# A nanobody against a colicin immunity protein

The starting design is a nanobody that sets all three CDR loops against a colicin immunity protein from Enterobacterales. Its aromatic and aliphatic side chains rest on the target's helices, while several arginines reach toward acidic residues, many of them in a neighbouring loop.

Target sequence: MSIYLKDYIDSFIEKKITADEFADSYMSKWKCERDGNLLEKDEDHLSELLSSTFCLADMYNPDDDREEYELNEDQLRDGINKLVLDYLTKK

Starting nanobody: QVQLVESGGGLVRPGGSLRLSCAASGSISDSARRGWYRQAPGKQRELVARILGYIRTNYADSVKGRFTISRDNAKNAVYLQMNSLKPEDTAVYYCNARERFGGRAEYWGQGTQVTVSS

Here is the predicted structure of the unmutated complex.
Amino acid sequence: MSIYLKDYIDSFIEKKITADEFADSYMSKWKCERDGNLLEKDEDHLSELLSSTFCLADMYNPDDDREEYELNEDQLRDGINKLVLDYLTKK
Amino acid sequence: QVQLVESGGGLVRPGGSLRLSCAASGSISDSARRGWYRQAPGKQRELVARILGYIRTNYADSVKGRFTISRDNAKNAVYLQMNSLKPEDTAVYYCNARERFGGRAEYWGQGTQVTVSS
């Protein structure tokens, strides 16, 4: 059901969209699916990937005033890439 | 084009409580950083409390356990509950909003005075 969120992750990993565009749109789409009870229908492994990606996107900060726990674009992509690899190897 | 207006400041005795409110006159994204800063006479403006997006908050050490920031997205409002107030909390309190994406606009309120004195 959450194919749109997974496709969006793939587009970001493949550098087809910017980190600003990804983080903003992904979090908005994720909240929309949550409010529509669509996330509850995802398999456990996919649900984990999508929720963990939301958390990383929320830590993304494009500006120079990043706190230590916040992520720049490269760190965001690397973190999500690791989540995707974990998802693929556990399925 | 977005204006922030603080309210709820005033004079209160030590140990008392105040609740500050920050209203916005325009659209601010739910993902925006929202916060409260303060400036005492002769001092630099300092962070008091900040909502760092959807999940995380940050507090100055001097207010942890006494102050609570909260957000009501439906009302486009941010609040600061200030308990156990001390004379050292006397300052002008400013509300701040900073967009994370797009033009990354930043907005400041004009400030509200909080005075803690016996």

Every structure and effect described here comes from computation, not measurement. Residues are numbered sequentially along each chain, without an antibody numbering scheme. Each candidate is built on, and compared with, the parent, meaning the best design so far.

## The contacts of CDR2 and CDR3

Would F101Y, at a CDR3 phenylalanine lying against the target's Asp20, Ala23, Asp24, Met27 and Tyr60, be likely to compromise the binder's hold?

Yes, the hold is predicted to loosen, and the candidate has no reliable placement on the target. Tyrosine adds only a hydroxyl, so this site may lack room or a good partner for it.

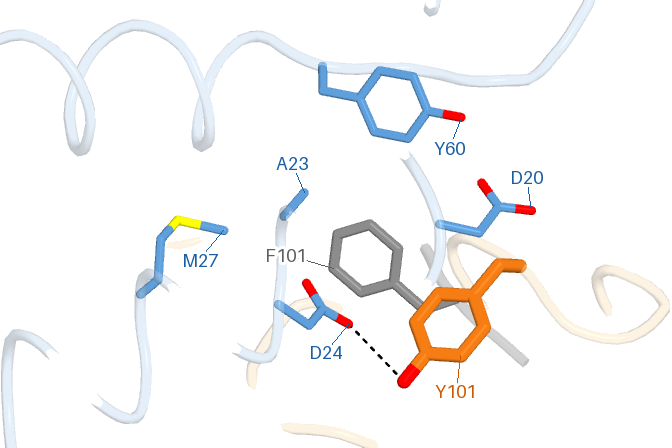
F101Y beside the target's Asp20, Ala23, Asp24, Met27 and Tyr60, with the old side chain in gray, the new one in orange and target residues in blue. Here and below, any dashes link polar atoms that lie close in one sampled model; only those that persist from model to model count as bonds in the text.

Should L52Q, replacing a CDR2 leucine that rests on the target's Tyr69, go into an affinity-maturation round?

No, it is predicted to undermine binding, and the docking becomes uncertain. A polar amide is probably a poorer companion for the aromatic ring than leucine's hydrocarbon.

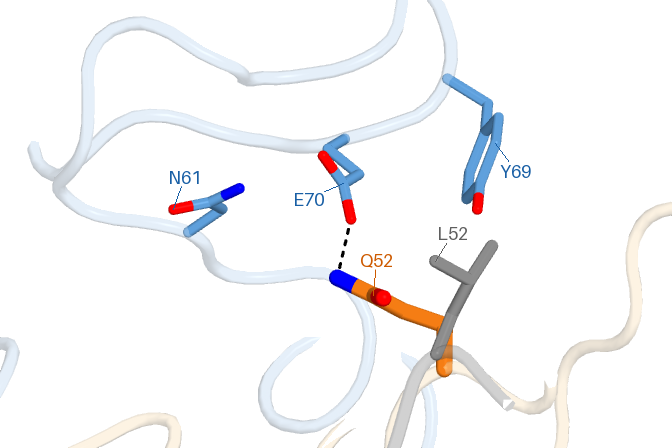
L52Q near the target's Asn61, Tyr69 and Glu70.

Does R50K, at a CDR2 arginine paired with the target's Glu67, make this a weaker binder?

Not weaker, just about equivalent in the prediction. Lysine keeps the salt bridge to Glu67, suggesting that either positive group serves here. The parent keeps its arginine.

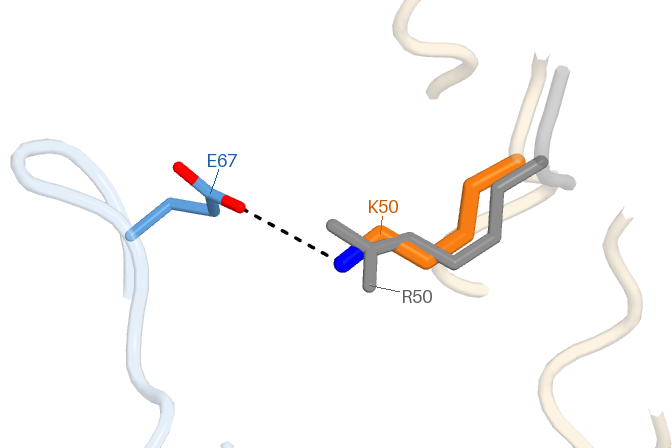
R50K with the target's Glu67.

How does binding shift, if at all, with Y54I? This CDR2 tyrosine lies against the target's Met27, Lys31, Phe54 and Asp58, hydrogen-bonding to Lys31 and, through its backbone, to Asp58.

Predicted binding shifts downward, and no dependable pose emerges. Isoleucine is hydrophobic but probably cannot replace the ring's broad surface or the hydroxyl's bonding ability.

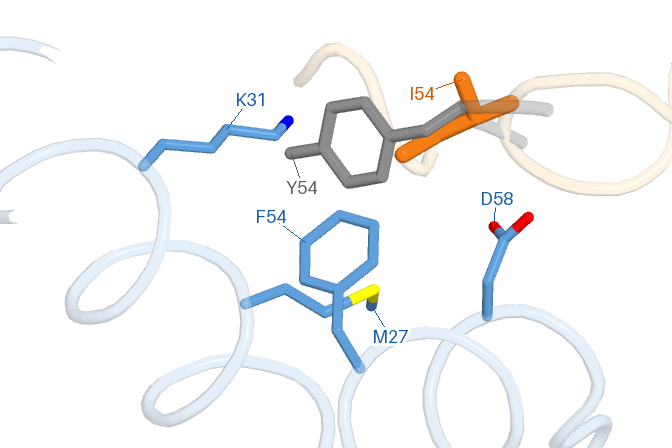
Y54I among the target's Met27, Lys31, Phe54 and Asp58.

Does R56V+R100W make the binder stick better? Arg56 in CDR2 leans on the target's Met59 and Tyr69, while Arg100 in CDR3 forms a salt bridge with the target's Asp58 and hydrogen bonds to the backbone of Asp58 and Tyr60.

No, predicted binding is far worse, with the arrangement of the complex left in doubt. Losing two positive charges against an acidic surface may be costly, but neither mutation can be blamed individually.

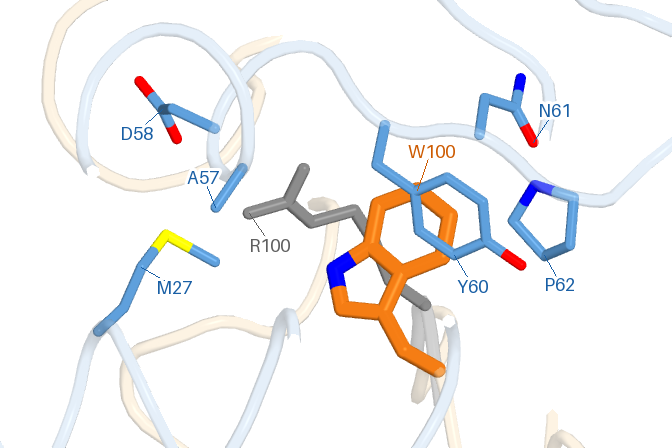
R100W near the target's Asp58, Tyr60 and Pro62.

Is F101I, at the CDR3 ring that covers the target's Ala23, Met27 and their neighbours, expected to enhance or reduce affinity?

It is expected to reduce it, and the candidate cannot be placed with confidence. Since tyrosine also falls short, the site seems to favor a shape both flat and nonpolar.

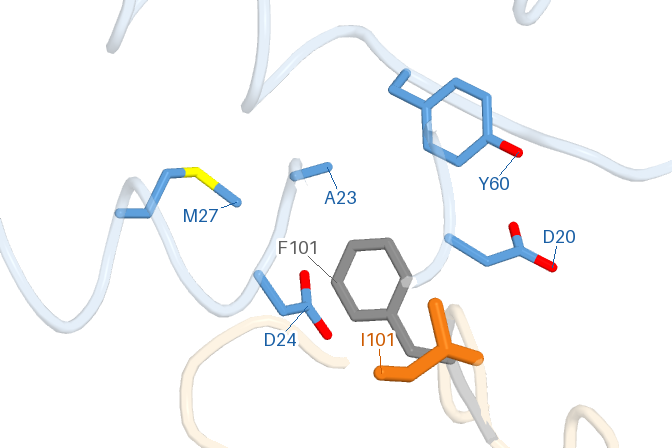
F101I beside the target's Asp20, Ala23, Asp24, Met27 and Tyr60.

## CDR3 and the edges of the site

Would R98H, at a CDR3 arginine bridging to the target's Asp63 and Asp65, be likely to compromise the hold?

Unlikely; the predicted hold stays about the same, and the parent is retained. Histidine makes no lasting contact with the target, so these particular salt bridges appear to contribute little net benefit.

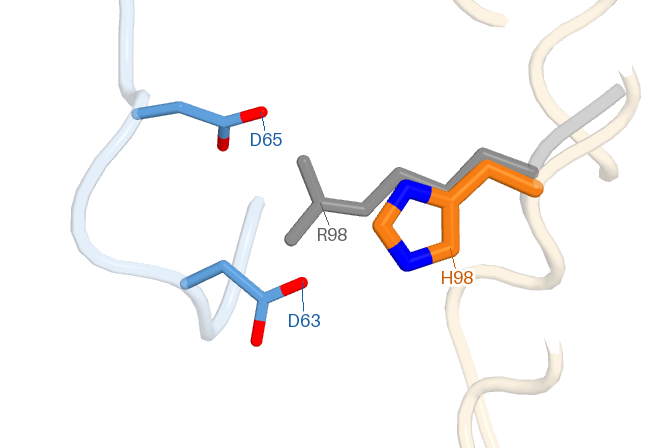
R98H with the target's Asp63 and Asp65.

Should F101P, at the phenylalanine spanning the target's Asp20 to Met27 helix and Tyr60, go forward for maturation?

No, it lowers computed binding and leaves the pose unresolved. Proline removes the aromatic surface and constrains the CDR3 backbone, either of which could explain the loss.

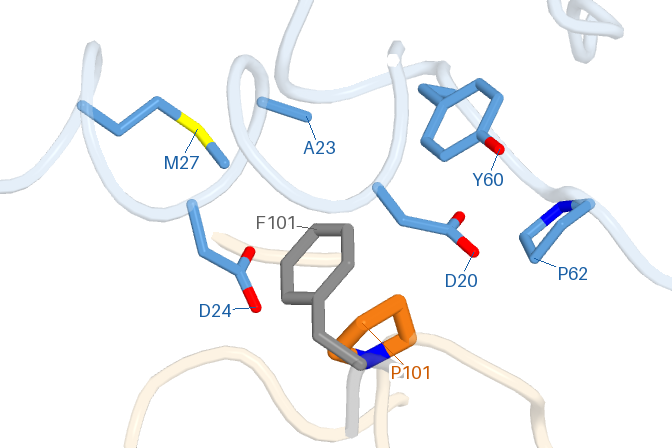
F101P near the target's Ala23, Met27, Tyr60 and Pro62.

Does I55L+E99Q weaken the binder? Ile55 in CDR2 sits on the target's Phe54, Cys55 and Asp58, with a backbone hydrogen bond to Asp58, while Glu99 in CDR3 has no persistent target contact.

The two designs are predicted to be roughly equivalent, so the parent stays. Leucine reproduces isoleucine's contacts, glutamine remains out of contact, and the binder's Arg100 gains a hydrogen bond to the backbone of the target's Ala57 without evident benefit.

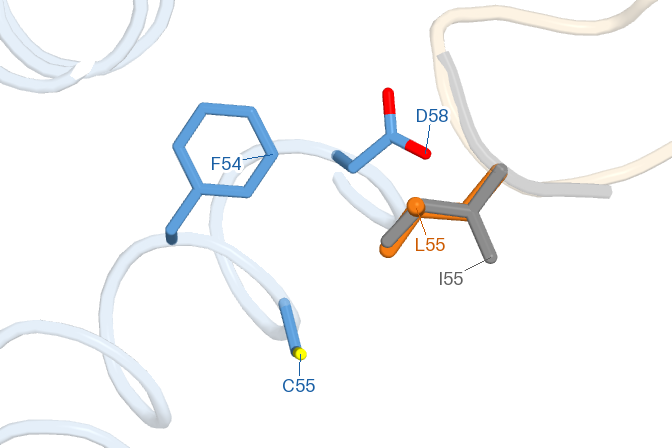
I55L against the target's Phe54, Cys55 and Asp58.

Which way, if any, does binding move with E99G, at that same non-contacting CDR3 glutamate?

It moves downward in the prediction, and the binder's placement becomes unreliable. Direct contacts do not explain this. Glutamine is tolerated in the previous pair, so glycine may make the loop too flexible to present its neighbours well.

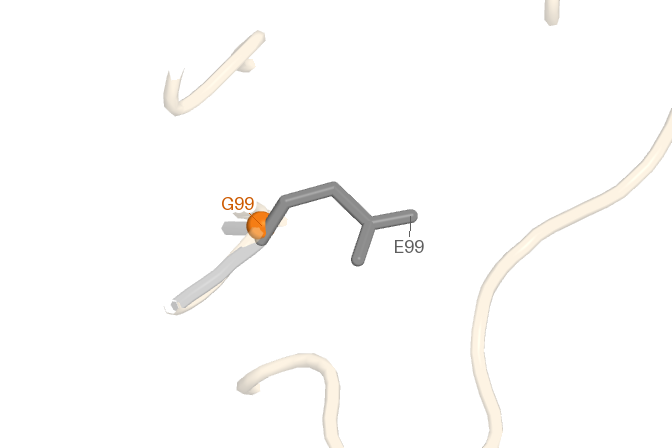
E99G, with no target residue close enough to be drawn.

Does D30E+I55L make the binder stick better? Asp30 in CDR1 pairs with the target's Lys31, and Ile55 rests on the target's Phe54, Cys55 and Asp58.

No, predicted binding stays roughly where it is, and neither mutation is kept. Glutamate preserves the salt bridge and leucine again preserves the packing and backbone bond, so both positions seem to accept a close chemical relative.

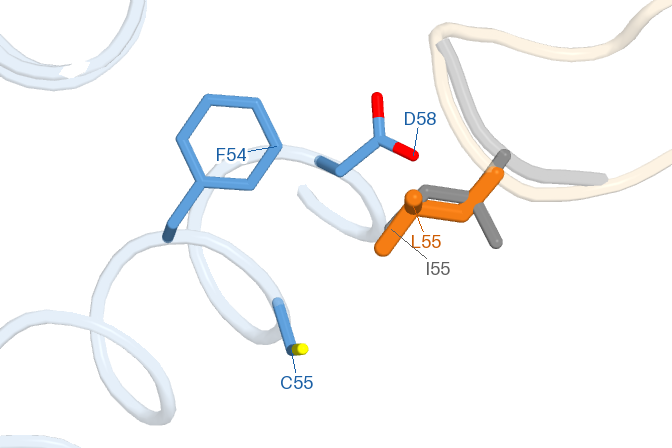
I55L, from D30E+I55L, with the target's Phe54, Cys55 and Asp58.

## The tip of CDR2

Is G53K, at a CDR2 glycine that only grazes the target's Asp58, expected to enhance or reduce affinity?

It is expected to reduce it sharply, with no trustworthy pose. A lysine near an aspartate looks attractive, but the loop may need glycine's small size or its freedom of backbone angles.

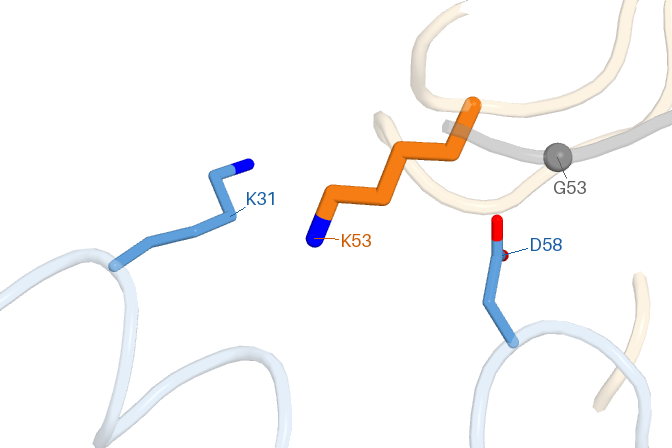
G53K laid onto the parent's pose, near the target's Lys31 and Asp58.

Would Y54G be likely to compromise the hold, given that this tyrosine touches the target's Met27, Lys31, Phe54 and Asp58?

Yes, the modelled hold weakens and the docking is unclear. Glycine could still offer a backbone bond to Asp58, so, as with isoleucine, the missing phenolic ring is the likely problem.

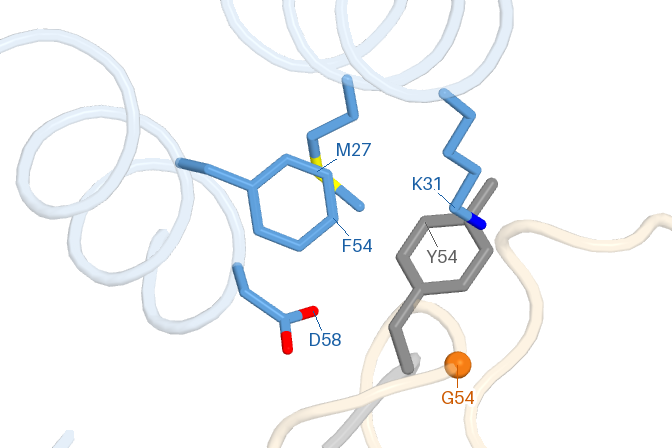
Y54G among the target's Met27, Lys31, Phe54 and Asp58.

Should Y54R+R98K go into the maturation round? It changes both the tyrosine bonded to the target's Lys31 and Asp58 and the CDR3 arginine paired with the target's Asp63 and Asp65.

No, the pair is predicted to undermine binding severely, and no convincing complex forms. Arginine at binder position 54 would remove the ring and put positive charge beside the target's Lys31, though this candidate alone cannot separate the two mutations.

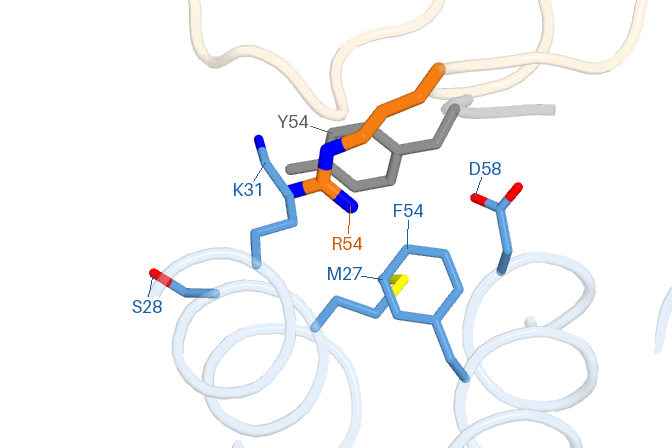
Y54R laid onto the parent's pose, near the target's Met27, Lys31, Phe54 and Asp58.

## The acidic loop and the adjoining helices

Does R98K alone, at the arginine bridging to the target's Asp63 and Asp65, give a weaker binder?

Not weaker; it is predicted to be stronger, and it becomes the parent. Lysine keeps both salt bridges, so the contacts do not explain the gain, particularly as histidine loses them at no apparent cost. The result does point to Y54R as the harmful half of the previous pair.

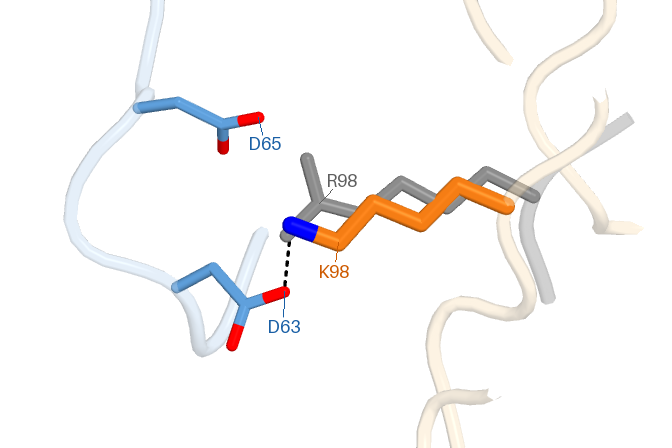
R98K with the target's Asp63 and Asp65.

How does binding respond to S31H+R56Y? In this parent, Ser31 in CDR1 just brushes the target's Asp24, and Arg56 in CDR2 leans on the target's Tyr69.

Predicted binding shifts upward, and both mutations pass into the new parent. His31 hydrogen-bonds to the target's Asp24 and lies against Asp24, Met27 and Ser28. Tyr56 hydrogen-bonds to the backbone of the target's Cys55 and rests on Asp58 and Met59. Both rings plausibly add helix coverage, but their shares of the gain are unknown.

Contacts also rearrange along the target's acidic loop. The binder's Arg33 gains Asp63, its Arg50 trades Glu67 for Asp65 and Glu70, its Lys98 loses Asp65, and its Leu52 leaves Tyr69.

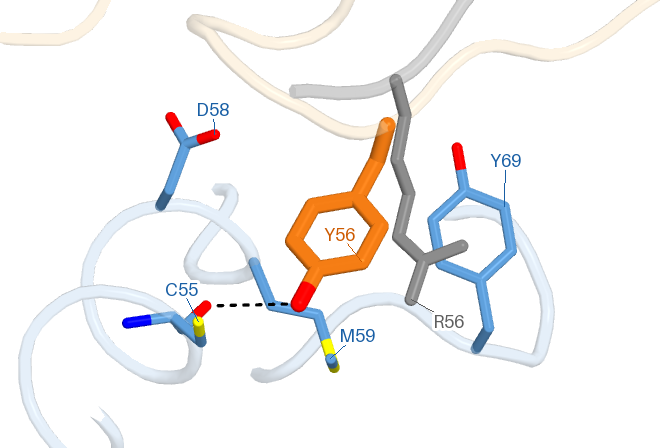
R56Y with the target's Cys55, Asp58, Met59 and Tyr69.

Does K98R+F101I make the binder stick better? Lys98 now pairs with the target's Asp63, and Phe101 still covers the target's Asp20, Ala23, Asp24, Met27 and Tyr60.

No, computed binding is much worse and the pose is uncertain. The pair reverses a favorable mutation and repeats an unfavorable one, so both probably contribute.

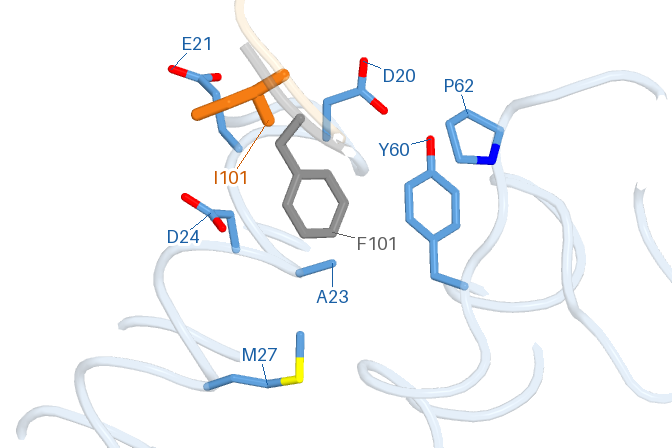
F101I, from K98R+F101I, near the target's Asp20, Ala23, Asp24, Met27 and Tyr60.

Is R33K, at a CDR1 arginine bridging to the target's Asp63 and Asp65, expected to enhance or reduce affinity?

It is expected to enhance it, and the candidate becomes the parent. Lysine retains both salt bridges and adds a hydrogen bond to the target's Asn61. Its compact charged tip may fit among these side chains better than arginine's broad one.

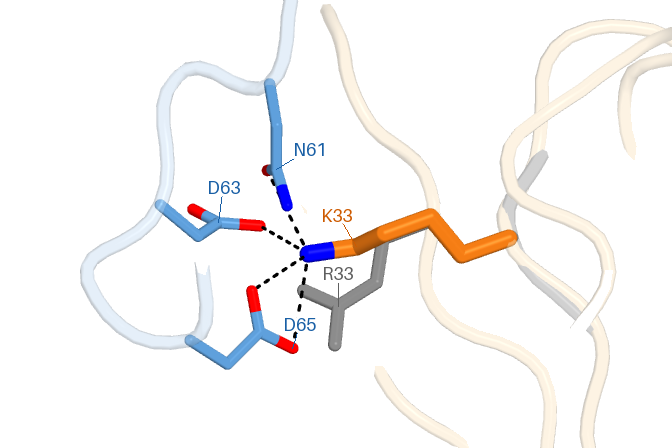
R33K with the target's Asn61, Asp63 and Asp65.

Would R100H be likely to compromise the hold? This CDR3 arginine pairs with the target's Asp58, hydrogen-bonds to the backbone of Asp58 and Tyr60, and lies against Pro62.

Yes, the predicted hold weakens greatly, and the binder has no well-defined placement. Histidine is shorter and mostly uncharged, so it probably cannot sustain that network, which also fits the poor showing of the pair containing R100W.

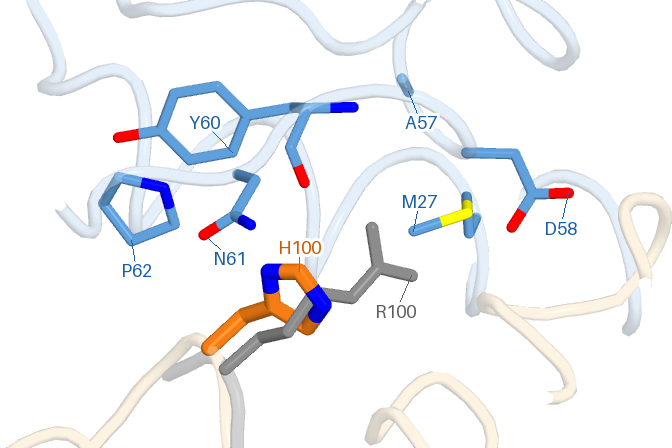
R100H near the target's Asp58, Tyr60 and Pro62.

## The whole interface

The best design carries S31H+R33K+R56Y+R98K. It is predicted to bind far better than the starting nanobody, and its interface is modelled with confidence.

Final nanobody: QVQLVESGGGLVRPGGSLRLSCAASGSISDHAKRGWYRQAPGKQRELVARILGYIYTNYADSVKGRFTISRDNAKNAVYLQMNSLKPEDTAVYYCNAKERFGGRAEYWGQGTQVTVSS

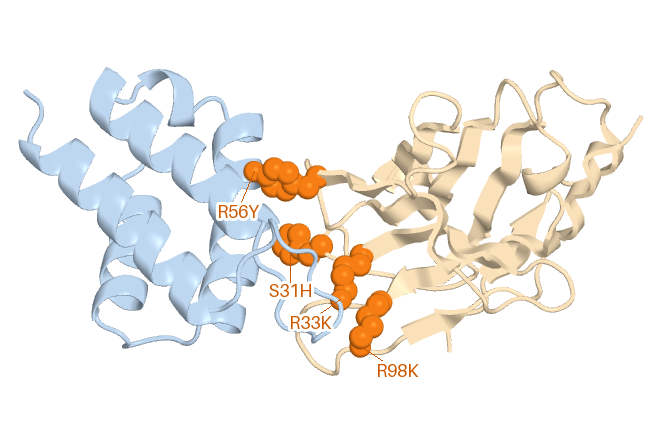
The final complex, with the target in pale blue, the binder in pale orange and the side chains that differ from the start as orange spheres.

The predictions favor a core of three binder residues. Phe101 lays a flat, nonpolar ring over the target's Ala23, Met27 and Tyr60. Tyr54 supplies a ring and a hydrogen bond around the target's Met27, Lys31 and Phe54. Arg100 provides a long, positive hydrogen-bond donor for the target's Asp58 and nearby backbone.

Around this core, they favor the binder's His31 and Tyr56 together on the helices, leucine at 52, and isoleucine or leucine at 55. Facing the target's acidic loop, lysine is preferred at binder position 33, and either lysine or arginine serves at 50 in the starting design. Lysine is also preferred at 98, although it has no steady target contact in the final model. Either acid suits binder position 30, opposite the target's Lys31.

The predictions argue against replacing the three core residues, putting glutamine at binder position 52, exchanging Gly53 for a bulky lysine, or introducing glycine at 99. The target is acidic, but it appears to reward positive charge only where the side chain fits.